Side-chain substitutions in a minibinder against RidA

The target was the bacterial enamine deaminase RidA. The site on it combined a loop near the N-terminus with a helical stretch further along the chain.

Target sequence: MPYSTIATPEAKPVANYKMATRMDGGRLLYISGQVAWDAGGNIVGKGDVRAQARQTFQNLRGVLQAAGGDLESLMKITTYITKIEDFPLVAEVRRETFPSELPASTLIVVKSLFHPDFLIEVEGVAAV

Starting sequence of the 64-residue minibinder: ERLRIISPFEERLEDDDGNPYLTVFLALNDGRLVIVIIEEDGTYTITVTDKDGNSETYTVTVNL

Modelled complex:
């Protein structure tokens, strides 16, 4: 609960994520992309993707909690980064953020985000 | 510009049967991400080559 995971013998995950998730109950929640700004609208961790990833997941968690869920409610995340070399640092933050169950995951390297100081953006789909 | 490995990363995982494996990620300065899955213990040398024939290597010792 709130979802089950699907594995396939055809392929293994290359990182710490599930190949697919299926909603078992609850209600579907789409979460707008979160970026590294604080409650006052200040950009957190300029030039520091680890700090930005932590703030971004904190903001994502805040939205989930407002809907009555938490990080374990996430079925899918899509992570946008601006530099491929930041992948290992983002992977570390994801590991420390999701200690037991990771959702289905897409990671994409993009040219830029809405503001050039943002290094990471995360959107999600949850069952709450 | 000379080919370089700029962000190596290794992650230990388990498949559905509980068998361990290692994924090695090599971010290259030409924008590529090279992914190698290793399922057995040993020392492995991963060689990456650009279109001009320049090479770089990454050595990993695997103890699953």
């Amino acid at each position: 609960m709130p979802y089950s995971t699907i594995a396939t013998p055809e392929a293994k995950p290359v990182a710490n994520y599930k190949m697919a998730t299926r909603m078992d109950g609850g209600r579907l929640l789409y979460i707008s992309g979160q970026v590294a700004w604080d409650a006052g609208g200040n950009i957190v961790g300029k030039g520091d993707v680890r700090a930005q990833a932590r703030q971004t997941f904190q903001n994502l968690r805040g939205v989930l909690q407002a809907a009555g869920g938490d990080l374990e409610s996430l079925m899918k995340i899509t992570t946008y980064i601006t530099k491929i070399e930041d992948f290992p640092l983002v992977a570390e933050v994801r590991r420390e953020t999701f200690p037991s169950e990771l959702p289905a995951s897409t990671l994409i390297v993009v040219k830029s985000l809405f503001h050039p100081d943002f290094l990471i953006e995360v959107e999600g789909v949850a069952a709450v | 510009e000379r080919l370089r490995i700029i962000s190596p990363f290794e992650e230990r995982l388990e498949d559905d049967d509980g068998n361990p494996y290692l994924t090695v990620f090599l971010a290259l300065n030409d924008g590529r991400l090279v992914i190698v899955i290793i399922e057995e213990d040993g020392t492995y040398t991963i060689t990456v080559t650009d279109k001009d024939g320049n090479s770089e290597t990454y050595t990993v010792t695997v103890n699953l």

The target's loop contributed A7, T8, P9 and K12 to N16, and its helical stretch contributed I84, E85, F87, P88, L89, A91, E92 and R95. All structures and outcomes were computed, and nothing was measured in a laboratory. Each substitution was made in the binder and judged against the current lead, initially the starting design.

The first step, P to S at position 8, was predicted to be helpful and became the current lead. The starting design could not be placed reliably, whereas the variant docked with S8 grazing target P88. So faint a contact explained little; removing proline may have let the first strand form more regularly.

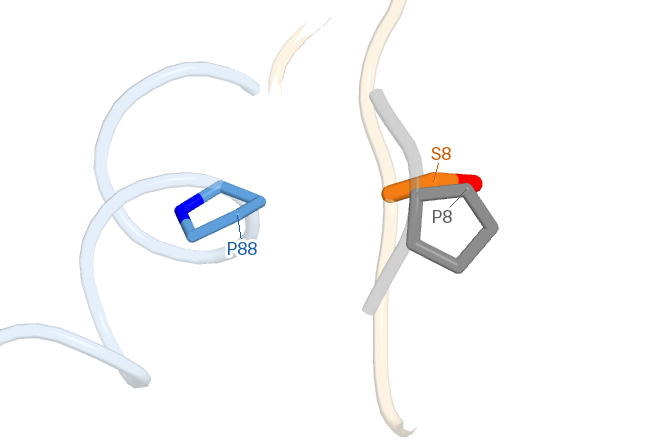
P to S at position 8 near target P88, with the old binder laid onto the new pose (old side chain gray, new orange, target blue). In every panel, a dashed line is a polar contact in that particular model; a bond that most other predictions lack is treated as absent in the text.

I to L at position 37 left predicted binding about the same and was not kept. In the third strand, leucine rested against target V14, which isoleucine had only brushed, and binder D15 gained a salt bridge to target K12, without evident benefit.

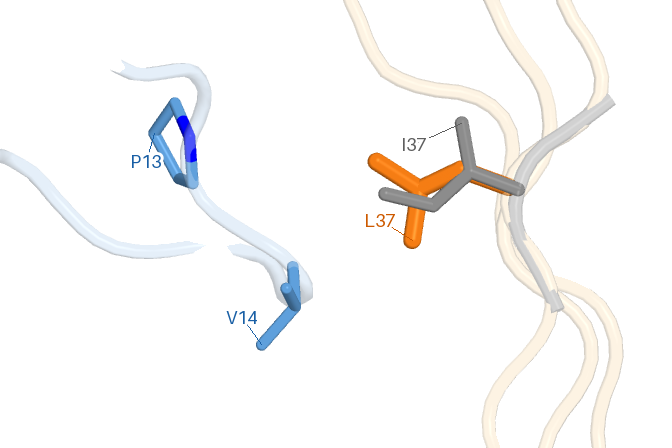
I to L at position 37, with target P13 and V14.

S to W at position 7 gave a predicted loss. This first-strand serine had hydrogen-bonded to the backbone of target E85 and lain against L89. With tryptophan the docking became uncertain, perhaps because the ring was too large to sit so near the helical stretch.

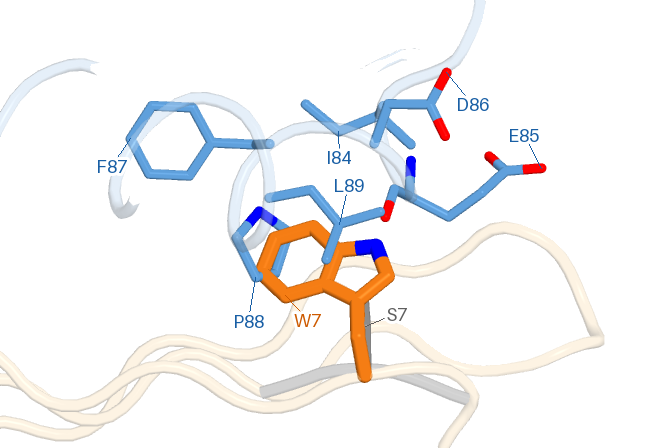
S to W at position 7, laid onto the earlier pose beside target I84 to L89.

With G to H at position 31, the binder was predicted to bind more tightly, and the substitution was kept. Glycine, in the third strand, had scarcely reached target I84 and E85. Histidine hydrogen-bonded to E85, and supplying a partner for that acidic residue probably explained the gain.

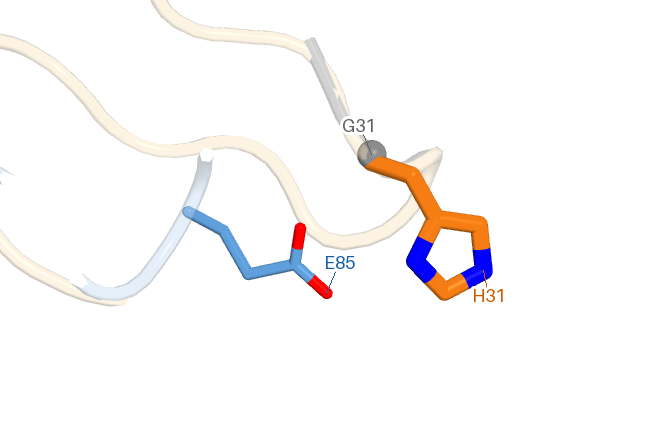
G to H at position 31, with target E85.

The next step paired A to T at position 27 with L to Y at position 33, for a large predicted loss. Second-strand A27 had fitted against target E85 and P88, and third-strand L33 against target I84, F87 and P88. No reliable complex emerged. Larger, more polar side chains may have crowded this patch, although neither could be blamed alone.

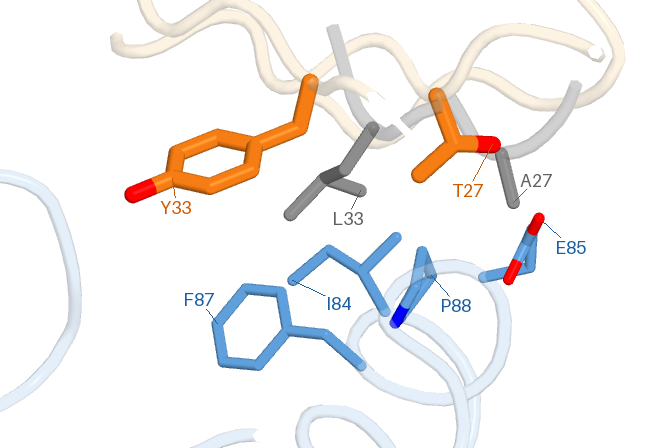
A to T at position 27 and L to Y at position 33, with target I84, E85, F87 and P88.

S to F at position 7 was predicted to be harmful. Serine's contact with target L89 gave way to ring contacts with I84, E85, F87 and P88, while binder F9 and F25 changed partners. As with tryptophan, bulk here seemed to disturb the surrounding fit.

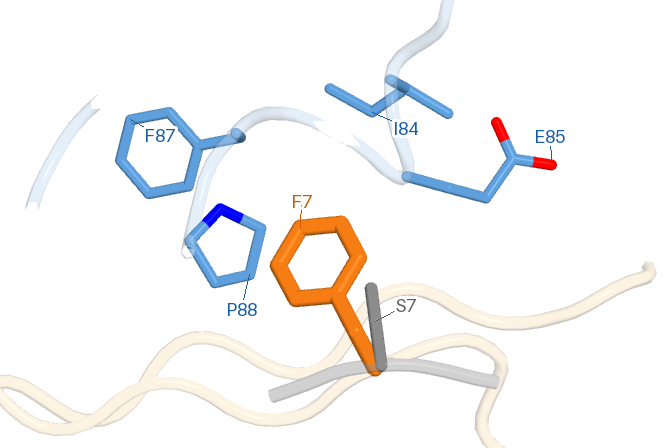
S to F at position 7 near target I84, E85, F87 and P88, with the old binder laid onto the new pose.

A large predicted loss followed E to R at position 11. The first-strand glutamate had formed a salt bridge with target R95 and a hydrogen bond to the backbone of N16. Arginine left the binder without a dependable placement, plausibly through repulsion from R95.

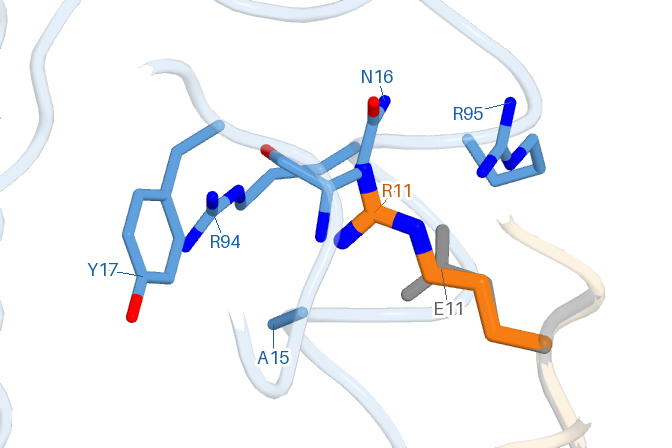
E to R at position 11, laid onto the earlier pose near target A15, N16 and R95.

F to Y at position 25 was predicted to be harmless but was not adopted. This second-strand ring kept its contacts with target A15, F87 and P88 and added A91. Binder E11 and Y21 lost hydrogen bonds to the target loop, possibly offsetting the extra packing.

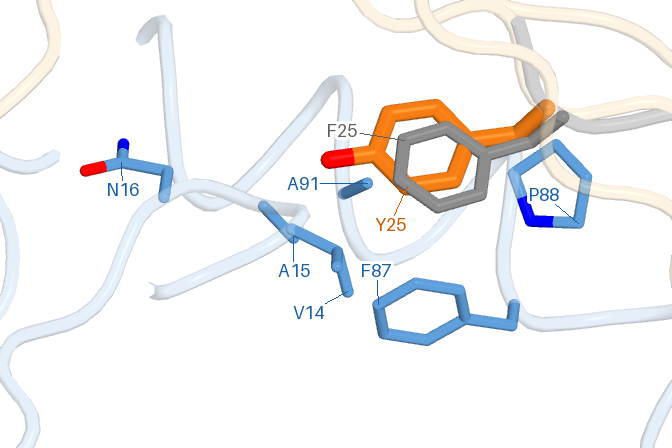
F to Y at position 25, with target A15, F87, P88 and A91.

D to F at position 16 brought a predicted gain and entered the current lead. From a binder loop, aspartate had met only target A7, whereas phenylalanine covered A7, T8 and P9. A broad nonpolar ring probably suited this uncharged segment better than a carboxylate did. Binder L13 also gained contact with target V14, although binder E11 and F25 lost some packing.

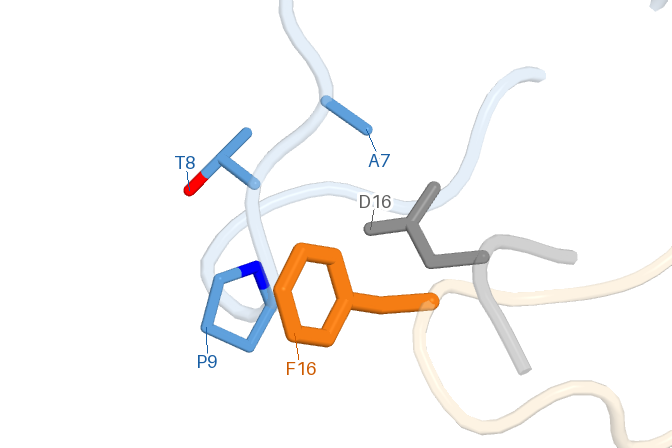
D to F at position 16, with target A7, T8 and P9.

F to Y at position 16 made no appreciable predicted difference, so phenylalanine stayed. Both rings lay across target A7, T8 and P9, suggesting that the hydroxyl added little.

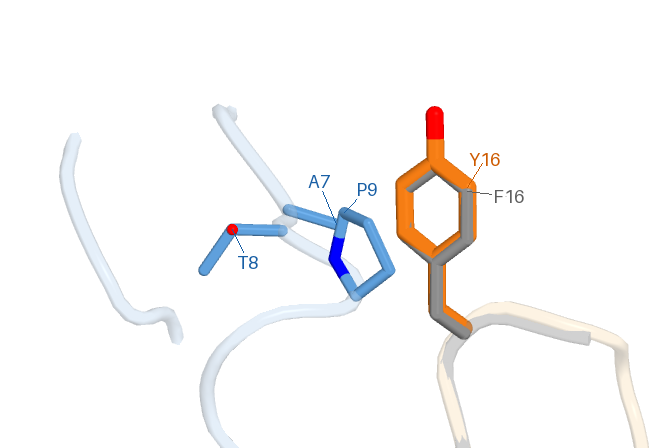
F to Y at position 16, with target A7, T8 and P9.

After Y to L at position 21, the binder was predicted to bind far more weakly. The second-strand tyrosine had lain against target K12 and hydrogen-bonded to the backbone of P13. A leucine side chain cannot make that bond, which may be why the variant had no trustworthy pose.

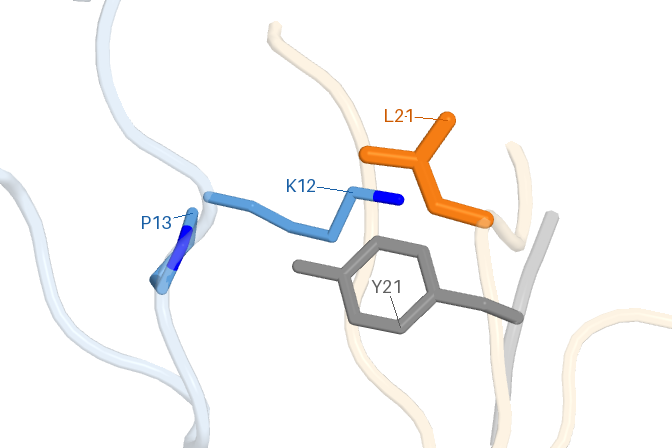
Y to L at position 21, laid onto the earlier pose beside target K12 and P13.

T to I at position 23 produced a predicted loss. Both residues packed against target V14 from the second strand, but only threonine hydrogen-bonded to its backbone. The missing hydroxyl was the likely cause.

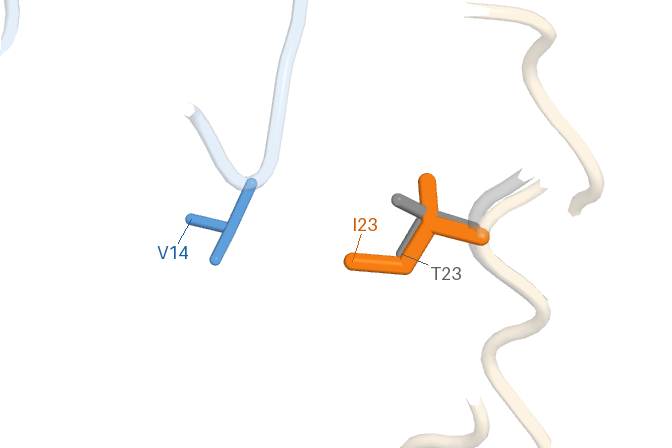
T to I at position 23, with target V14.

Together, E to T at position 11 and A to G at position 27 were predicted to be helpful, and both were carried forward. Threonine gave up glutamate's hydrogen bond to target N16 and only skimmed V14 and A15; glycine retained little of alanine's contact with target E85 and P88. Binder S7, however, gained a hydrogen bond to the E85 backbone and packing against P88. Smaller residues may have let the strands settle better, but their separate contributions were unresolved.

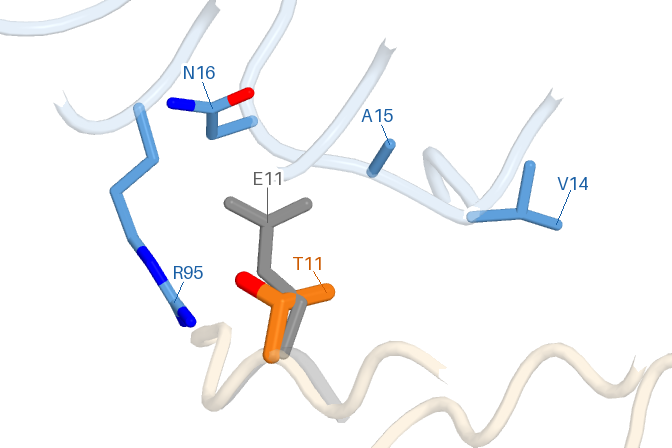
E to T at position 11, with target V14, A15, N16 and R95.

F to A at position 16 was predicted to be very harmful. Without the ring that had covered target A7, T8 and P9, the complex became uncertain, supporting the inference that this segment favored a broad side chain.

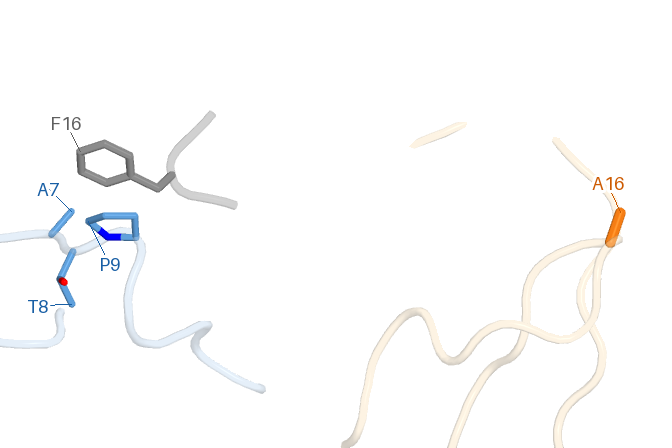
F to A at position 16, laid onto the earlier pose beside target A7, T8 and P9.

F to E at position 25 caused a large predicted loss. Phenylalanine had bridged target V14 and A15 in the loop and F87 in the helical stretch. The variant could not be docked convincingly, probably because burying a charge among these nonpolar residues was costly.

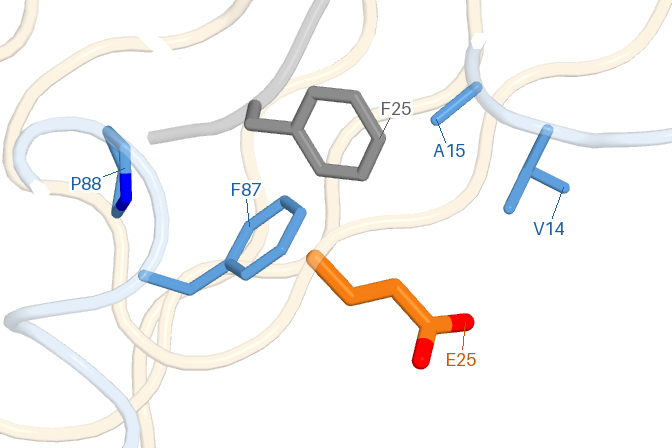
F to E at position 25, laid onto the earlier pose near target V14, A15, F87 and P88.

The variant with F to M at position 25 was predicted to bind more weakly. Methionine kept target A15 and F87 and traded V14 for P88 and A91. Despite new contacts elsewhere, binder E10 lost its backbone hydrogen bond to target R95, and binder E39 its salt bridge to target K12. A flexible chain apparently served less well than either aromatic ring.

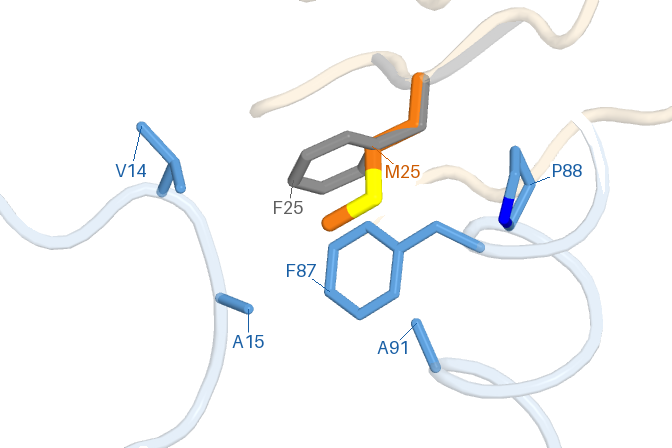
F to M at position 25, with target V14, A15, F87, P88 and A91.

E to Y at position 39 was predicted to be neutral and was not retained. This loop residue's salt bridge to target K12 dwindled to a glancing contact. A new hydrogen bond from binder T11 to target N16, and packing of binder D15 against K12, may have compensated.

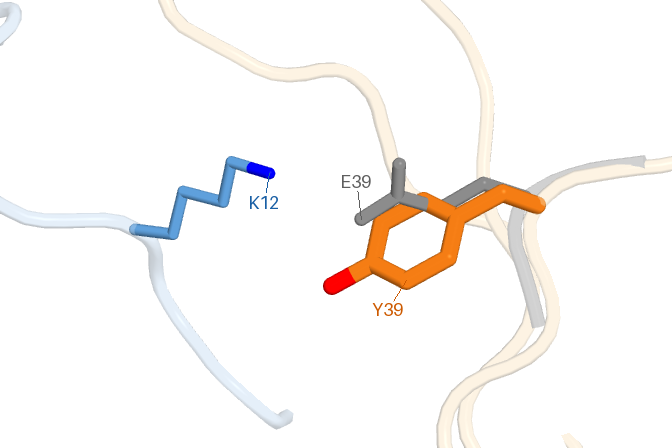
E to Y at position 39, with target K12.

For L to G at position 33, the predicted loss was large. Leucine had covered target I84, F87 and P88, and without it no reliable pose remained. Glycine presumably left this hydrophobic patch unfilled.

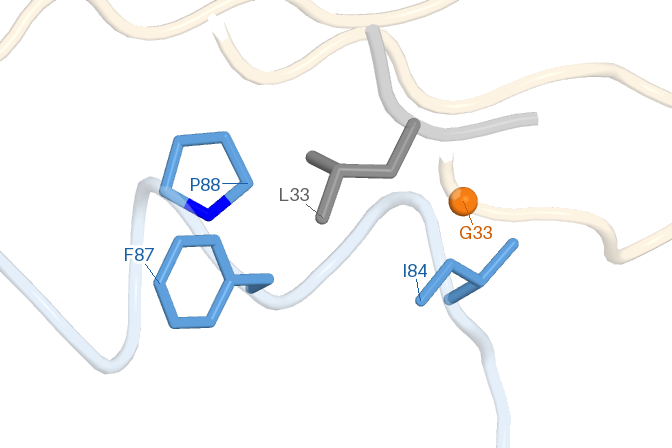
L to G at position 33, with target I84, F87 and P88.

The best design overall carried S8, T11, F16, G27 and H31. It had a confidently modelled interface and was predicted to bind far more tightly than the start.

Its sequence: ERLRIISSFETRLEDFDGNPYLTVFLGLNDHRLVIVIIEEDGTYTITVTDKDGNSETYTVTVNL

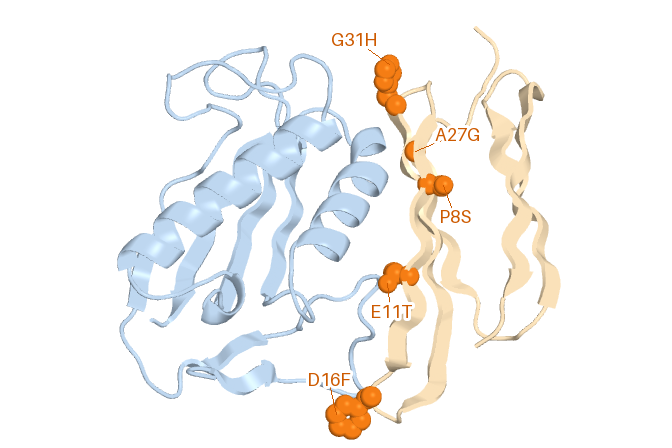
The final complex, with the target pale blue, the binder pale orange and side chains that differ from the start as orange spheres.

The predictions favored a binder that engaged both parts of the site. Along the target loop, they favored an aromatic ring at binder position 16 over A7 to P9, and side chains able to hydrogen-bond to the P13 and V14 backbone, as binder Y21 and T23 did. Toward the helical stretch, they favored an aromatic ring at position 25, leucine at 33 against target I84, F87 and P88, and histidine at 31 beside target E85. Small residues were preferred at position 7 and, as a pair, at 11 and 27. Binder I6, F9, E10 and L13 also made contacts but were never varied, while the E39 salt bridge appeared replaceable. The predictions disfavored proline at 8, bulky rings at 7, arginine at 11, an acid at 25, and stripping back the side chains at 16 or 33.